A nanobody against the CRISPR-associated protein Csx16

The starting design was a nanobody that lay across a helix of Csx16 and the strands beside it, using all three CDRs and part of its framework. All structures and effects on binding described here came from computation, and none was measured.

Target sequence: MTIWFVSRHAGAIAWAKARGLPIDRWVTHLDVALIQTGDTVIGTLPVHLAGQVCDCGAGFYFLSLDVPEHWRGQELTTEQMQQVSCSLRRYQITPMHDAPGWPSS

Starting nanobody: QVQLAESGGGLVQPGGSLRLSCSASGGLGDIVLAGWYRQAPGKQRELVASIFDLSPPRTNYADSVKGRFTISRDNVEKRVYLEMNNLKPEDTAVYYCNATDYRGDYWGQGTQVTVSS

Backbone model:
């Protein structure tokens, strides 16, 4: 079982390392074909890819990153990265089918 | 409004043991990620141990504490624990608990641990 971290944001990567998340694979783009049942994916994904992760029987944890506006557009120091606020939430994402009674095209 | 509070710190001789506890008030949700951090005077705060809420939970430890310290948590009581054994003078620091839920990332105020003859 593999724990994946998916992000392009240096602040998110720094937070995950500082919090000691047990990451096996760090990627900027997730190839869903590599995801196996029982894997865990942490980070950010387009909704349809997060849905495919869930369909594979993997867990998906969305990382919300709060960077103060005056830090935007600059390389964060180690101390600034330690102050970045985050939250984690597990989601089960499933496509909805058409509502009963709506005509199909 | 979530407040974390640490307890169980104190003075202990080298080779001794302590158990730190972290409790929450103000409506902490299910803990997704928790950790213990420490800061000695003149040094940066460092990760001691973390626990990620999988089945089974996954833990991570600083190399300097592996085999001596154990992190655990109780999601029913919203508590986080650090069992510290075979304590060394180098373990002297203020210890902080941290917990992350679906809304935020919270810190306690710290508890002093002193390991001295």
């Amino acid at each position: 079982m593999t724990i994946w971290f998916v992000s392009r944001h240096a602040g998110a990567i720094a937070w995950a390392k500082a919090r000691g998340l047990p990451i096996d694979r760090w990627v900027t783009h997730l190839d869903v074909a590599l995801i196996q049942t029982g894997d865990t994916v942490i980070g950010t994904l387009p909704v349809h890819l997060a849905g495919q992760v869930c369909d594979c029987g993997a867990g998906f944890y969305f990382l919300s990153l709060d960077v103060p506006e005056h830090w935007r557009g600059q390389e964060l120091t180690t101390e600034q990265m330690q102050q970045v606020s985050c939250s984690l939430r597990r989601y089960q994402i499933t496509p909805m089918h058409d509502a009963p009674g709506w005509p199909s095209s | 409004q979530v407040q974390l509070a640490e307890s169980g710190g104190g003075l202990v001789q080298p080779g001794g043991s302590l158990r730190l506890s972290c409790s929450a008030s103000g409506g902490l949700g299910d803990i997704v990620l928790a950790g213990w951090y420490r800061q000695a005077p003149g040094k940066q705060r460092e990760l001691v141990a973390s626990i990620f809420d999988l089945s089974p939970p996954r833990t991570n430890y600083a190399d300097s504490v592996k085999g001596r310290f154990t992190i655990s948590r109780d999601n029913v009581e919203k508590r986080v624990y650090l069992e510290m054994n075979n304590l060394k003078p180098e373990d002297t620091a203020v210890y902080y608990c941290n917990a992350t839920d679906y809304r935020g990332d919270y810190w306690g105020q710290g508890t002093q641990v002193t390991v001295s003859s």

Numbering runs sequentially along each chain, without an antibody scheme. The nanobody's Leu33 lay against the target's Trp15, Arg19, Leu21 and Leu88, and its Phe52 against Leu21, Pro22, Ile42 and Tyr61. Its Ser50 hydrogen-bonded to the target backbone at Arg19 and Gly20. In CDR3, Asp101 paired backbone to backbone with target Leu88, while Asp105 formed a hydrogen bond with target Trp15 and a salt bridge with Arg19. Each design was made from the best one so far, the parent, and compared with it.

Design 1. F52L in CDR2 scored level with the parent. Leucine kept the contact with target Pro22 but gave up Leu21, Ile42 and Tyr61, and the nanobody's Asp105 lost its bond to Trp15. A smaller hydrophobic side chain apparently sufficed here, but it was not adopted.

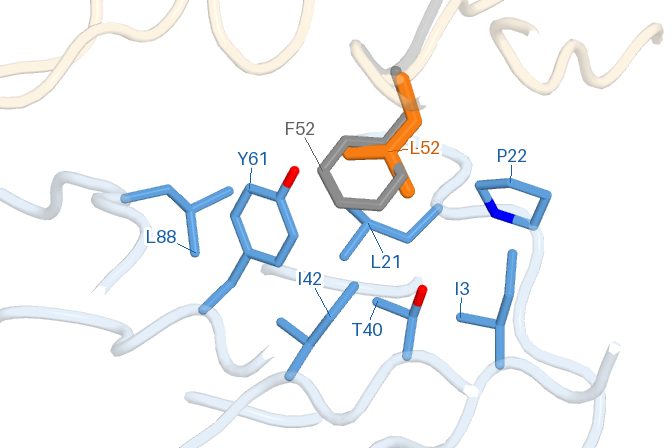
F52L near target Leu21, Pro22, Ile42 and Tyr61, with the old side chain gray, the new one orange and target residues blue. Throughout, dashed lines are the polar contacts of just the one model drawn; the text follows the consensus of the predictions, so the two can differ.

Design 2. With D53W, predicted affinity was essentially unchanged. This CDR2 aspartate had only grazed target Tyr61, and tryptophan found no lasting partner, so its large surface probably went unused. The parent stayed.

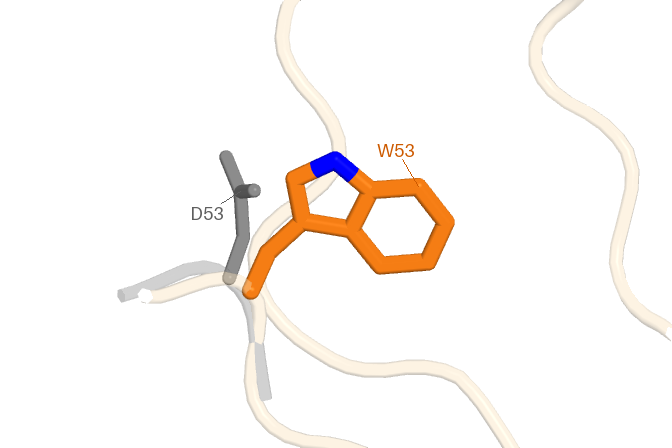
D53W, with no target residue near enough to draw.

Design 3. S50E with D105F scored far below the parent. The complex could not be modelled reliably, so there were no new contacts to read. The changes removed the serine that bonded to the target backbone and the charge that paired with target Arg19, and either could have been responsible.

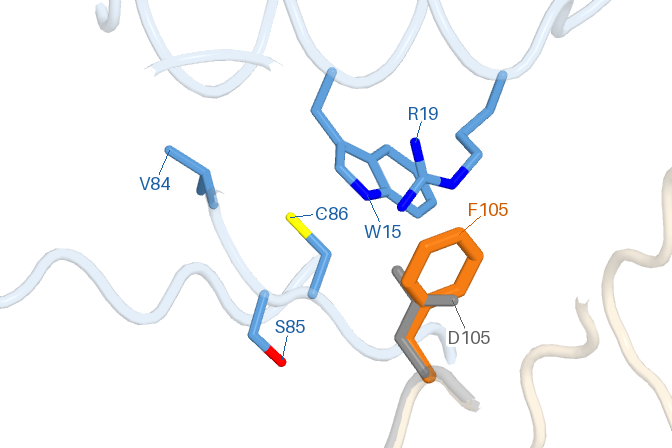
D105F laid onto the parent's pose, near target Trp15, Arg19 and Cys86.

Design 4. Combining F52N with N98T lowered predicted affinity. Asn52 merely brushed target Ile3 and Pro22, where phenylalanine had covered a hydrophobic patch, and Thr98 in CDR3 lost the asparagine's hydrogen bond to target Arg19. New bonds from the nanobody's Tyr37 and Asp53 evidently did not compensate.

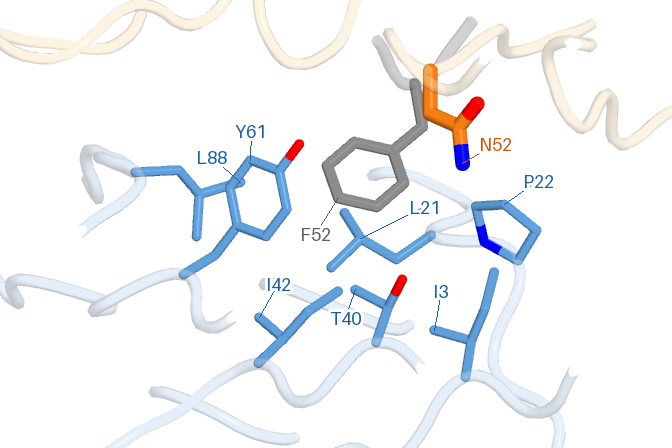
F52N among target Ile3, Leu21, Pro22, Ile42 and Tyr61.

Design 5. D101I made no real difference to the score and was set aside. Isoleucine preserved the backbone pairing with target Leu88, which suggests that this position contributed mainly through its main chain.

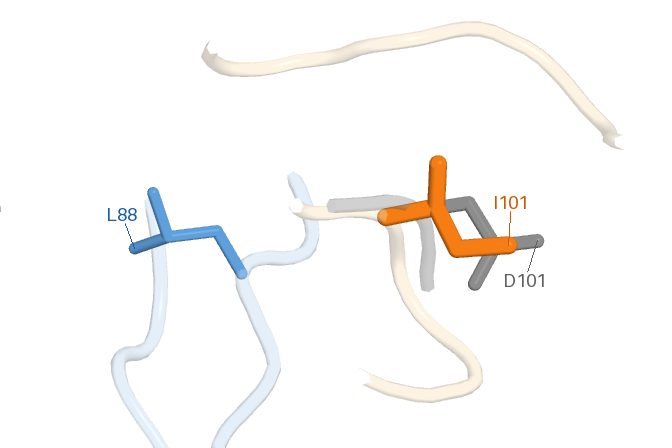
D101I beside target Leu88.

Design 6. Predicted affinity held steady with G104D in CDR3. Glycine had lightly touched target Cys86 and Ser87, whereas aspartate hydrogen-bonded to Ser85. The nanobody's Leu33 and Asp105 both lost contact with Trp15, perhaps cancelling the gain, and glycine stayed.

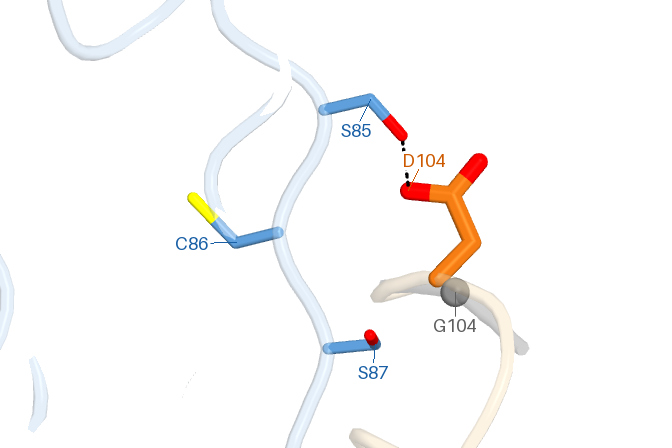
G104D beside target Ser85, Cys86 and Ser87.

Design 7. G104S also scored alongside the parent and was not kept. Serine only skimmed target residues Ser85 to Ser87, adding little to what glycine had offered.

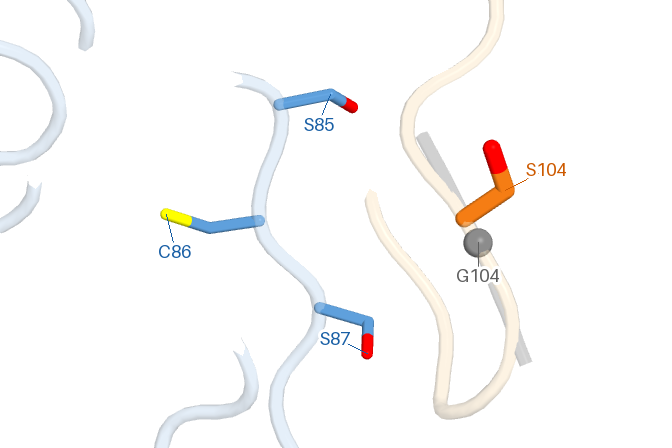
G104S near target Ser85, Cys86 and Ser87.

Design 8. S50T with R103K scored above the parent and replaced it. The contacts did not explain why. Thr50 only grazed target Arg19 and Gly20, where serine had made hydrogen bonds, and Lys103 in CDR3 touched target Ser87 as faintly as arginine had. Neither change was tested alone.

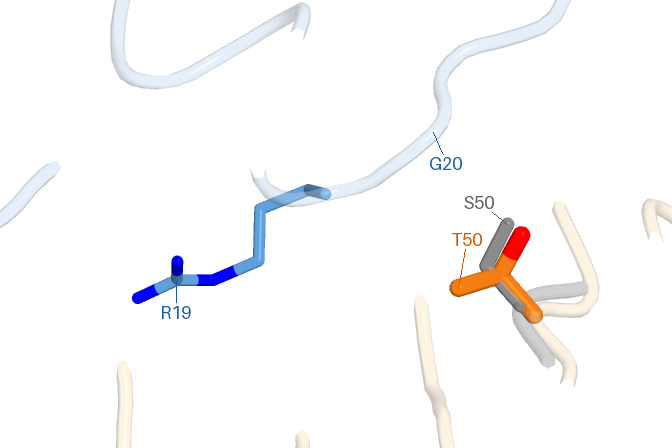
S50T next to target Arg19 and Gly20.

Design 9. R58L in CDR2 left predicted affinity where it was. Leucine rested against target Pro22 just as arginine had, so the positive charge seemed dispensable. Arginine was retained.

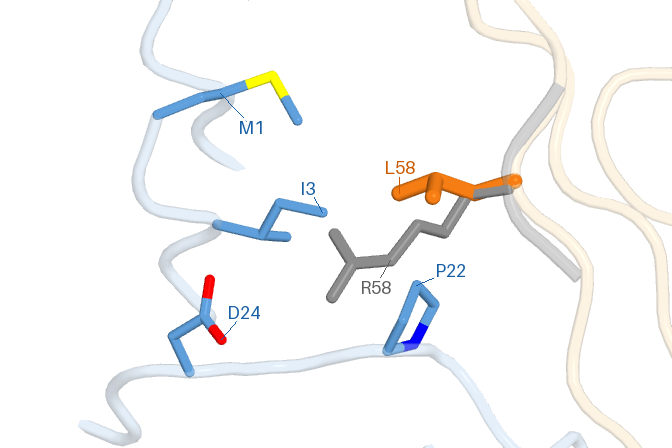
R58L near target Ile3, Pro22 and Asp24.

Design 10. T50E alone scored far below the parent, and no trustworthy pose emerged. Threonine had sat close to target Arg19 and Gly20, where a longer, charged side chain would probably be crowded against backbone carbonyls. Glutamate here might by itself account for design 3.

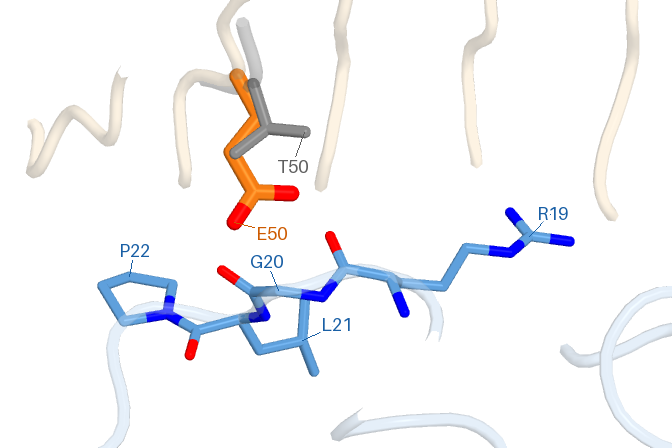
T50E by the target stretch from Arg19 to Pro22.

Design 11. Predicted affinity was higher with T100V in CDR3, and this design became the parent. Valine met target Trp15 and Ser87, as threonine had. The two side chains are nearly the same shape, so the gain plausibly came from placing a methyl group instead of a hydroxyl against the indole ring.

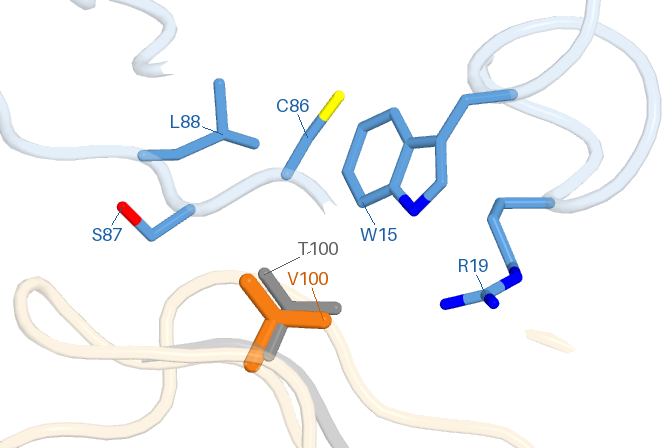
T100V near target Trp15, Ser87 and Leu88.

Design 12. T50E with D105K scored far below the new parent, and the pose shifted. In that parent, Thr50 bonded to the backbone of target Arg19, but Glu50 only brushed Pro22. Lys105 gave up the aspartate's links to target Trp15 and Arg19 and hardly reached Ala18. Because T50E had been so costly alone, the lysine's share was unclear.

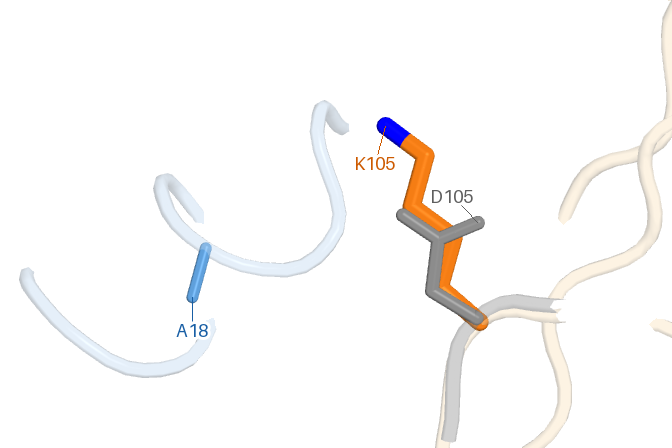
D105K near target Ala18, with the old binder laid onto the new pose.

Design 13. F52D sharply lowered predicted affinity. Aspartate held none of the phenylalanine's contacts with target Leu21, Pro22, Ile42 and Tyr61, and the nanobody's Thr50 lost its bond to the target backbone. Together with the leucine and asparagine designs, this suggested that the patch needed a nonpolar partner.

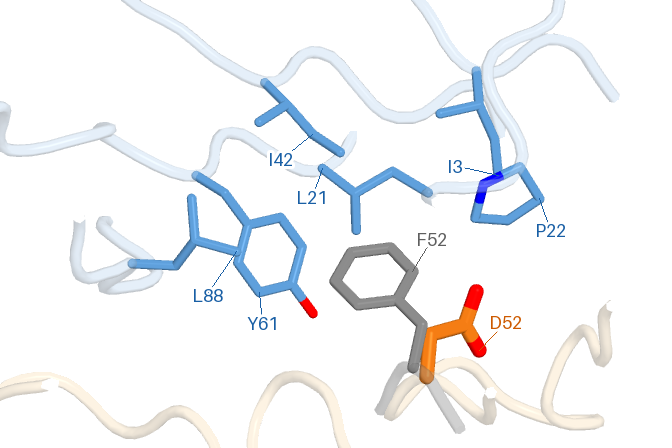
F52D facing target Leu21, Pro22, Ile42 and Tyr61.

Design 14. Y102P in CDR3 scored about even with the parent, which stayed in place. Proline preserved both the backbone hydrogen bond to target Ser87 and the contact with Arg89, so the aromatic ring appeared unnecessary.

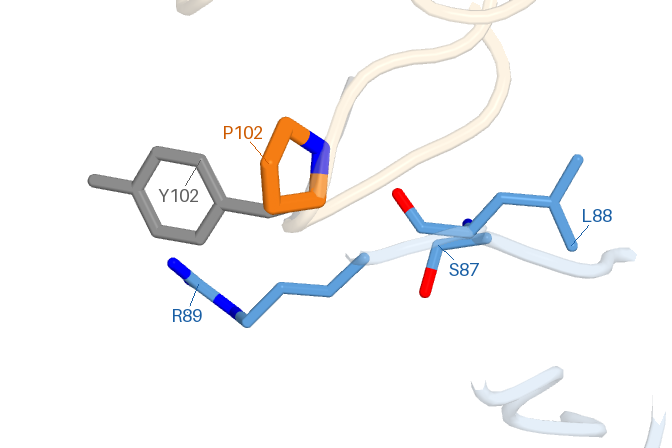
Y102P along target Ser87, Leu88 and Arg89.

Design 15. With L33A and D101Q, predicted affinity was much lower. In CDR1, alanine lost the leucine's hold on target Trp15, Arg19 and Leu21, while Gln101 still paired with the Leu88 backbone. Since position 101 had tolerated isoleucine, the gap left at 33 was the likelier cause, though it was not isolated.

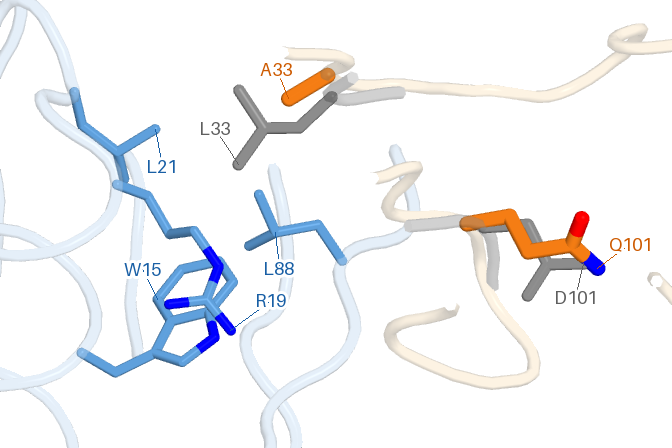
L33A and D101Q with target Trp15, Arg19, Leu21 and Leu88.

Design 16. R58H scored neither above nor below the parent to any useful degree, and was dropped. Histidine, like arginine and leucine, lay against target Pro22, a contact that seemed to accept quite different chemistry.

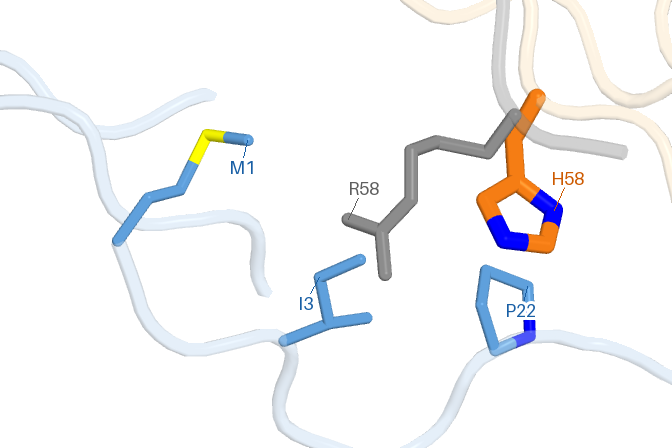
R58H near target Met1, Ile3 and Pro22.

Design 17. D53E with D105R fell far below the parent in score. Glu53 lost the backbone hydrogen bond that Asp53 made to target Tyr61 in this parent. Arg105 reached the target's Gln82 backbone and Cys86, but put a positive charge near Arg19 in place of the salt bridge. Repulsion was a plausible cause, although D53E may have contributed.

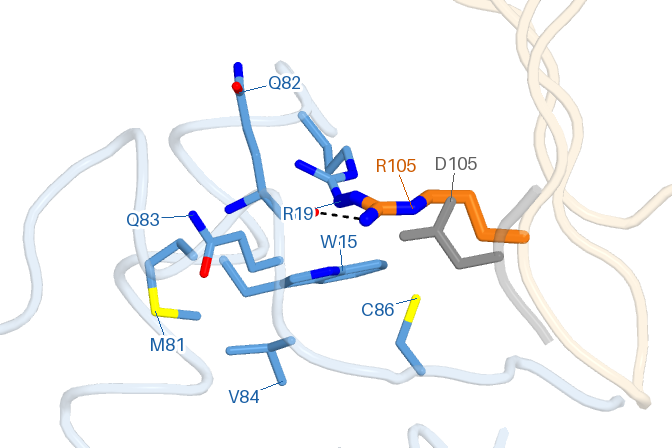
D105R among target Trp15, Arg19, Gln82 and Cys86.

Design 18. L33N with Y102P raised predicted affinity, and both were carried forward. Asn33 gave up the leucine's contact with target Trp15 but stayed against Leu21 and hydrogen-bonded to the Arg19 backbone. Pro102 kept the tyrosine's contacts. Nearby, the nanobody's Tyr37 gained a bond to the Ala18 backbone, Thr50 moved its bond from Arg19 to Gly20, and Val100 reached Leu88. Y102P alone had been neutral on the same parent, which pointed to the asparagine, perhaps because it could satisfy an exposed carbonyl at the end of the target helix.

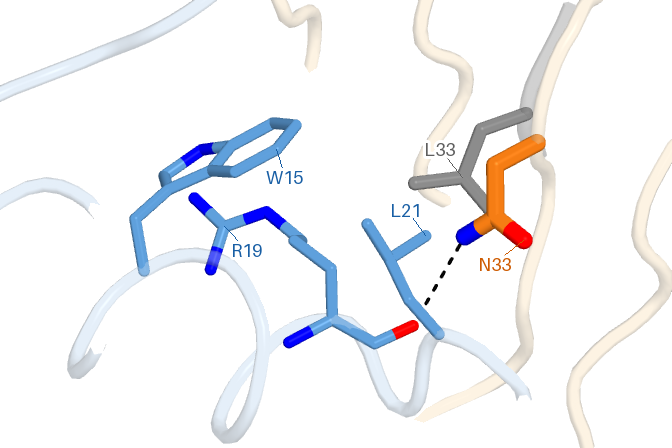
L33N beside target Trp15, Arg19 and Leu21.

Design 19. D101T with D105K scored far below the parent and gave no dependable model of the complex. Asp101 had paired with the target's Leu88 backbone, which threonine could in principle also do. Suspicion therefore fell on lysine replacing the acidic partner of target Arg19, though the two changes were not separated.

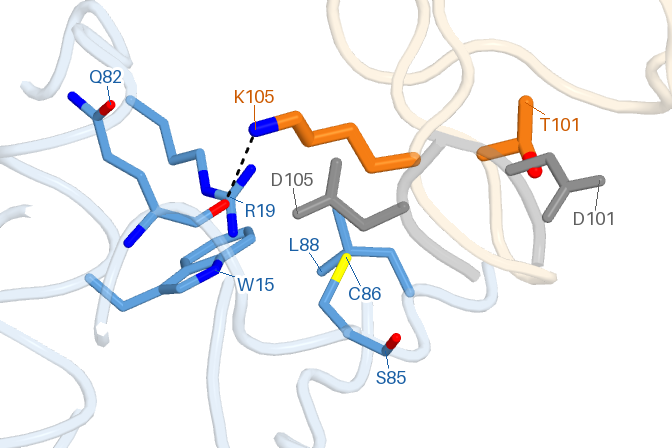
D101T and D105K with target Trp15, Arg19, Cys86 and Leu88.

The best overall was design 18, carrying L33N, S50T, T100V, Y102P and R103K. It scored far above the starting design, and its interface was modelled with confidence.

Final nanobody: QVQLAESGGGLVQPGGSLRLSCSASGGLGDIVNAGWYRQAPGKQRELVATIFDLSPPRTNYADSVKGRFTISRDNVEKRVYLEMNNLKPEDTAVYYCNAVDPKGDYWGQGTQVTVSS

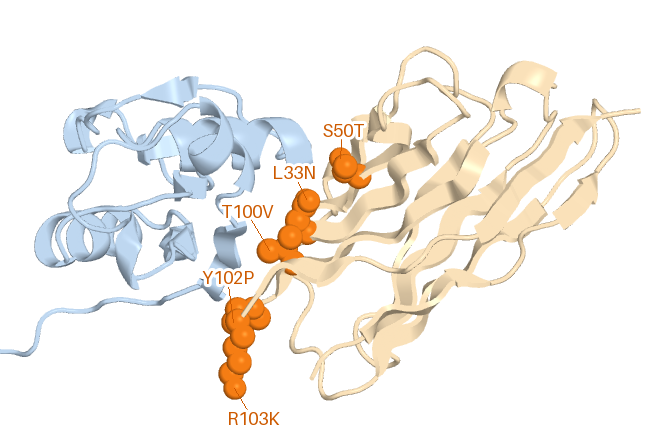
The final complex, with the target pale blue, the nanobody pale orange and the side chains that differ from the start as orange spheres.

The predictions favored a binder that engaged the target's helix end, the adjacent hydrophobic patch and the strand at Ser87 and Leu88. At the helix end, they favored compact polar side chains, with the nanobody's Asn33 and Thr50 bonding to the Arg19 and Gly20 backbone. Glutamate at 50 was one to avoid, and probably alanine at 33. They also supported an acidic residue at 105 opposite target Arg19: every design that replaced Asp105 scored far lower, although each carried a second change.

The patch formed by target Leu21, Pro22, Ile42 and Tyr61 called for a hydrophobic residue at nanobody position 52, with phenylalanine or leucine serving and aspartate strongly disfavored. Against target Trp15, valine at 100 was preferred to threonine. Nanobody positions 101 and 102 held the target strand largely through backbone bonds and allowed some freedom of side chain, while the single changes tried at 53, 58 and 104 brought no predicted gain.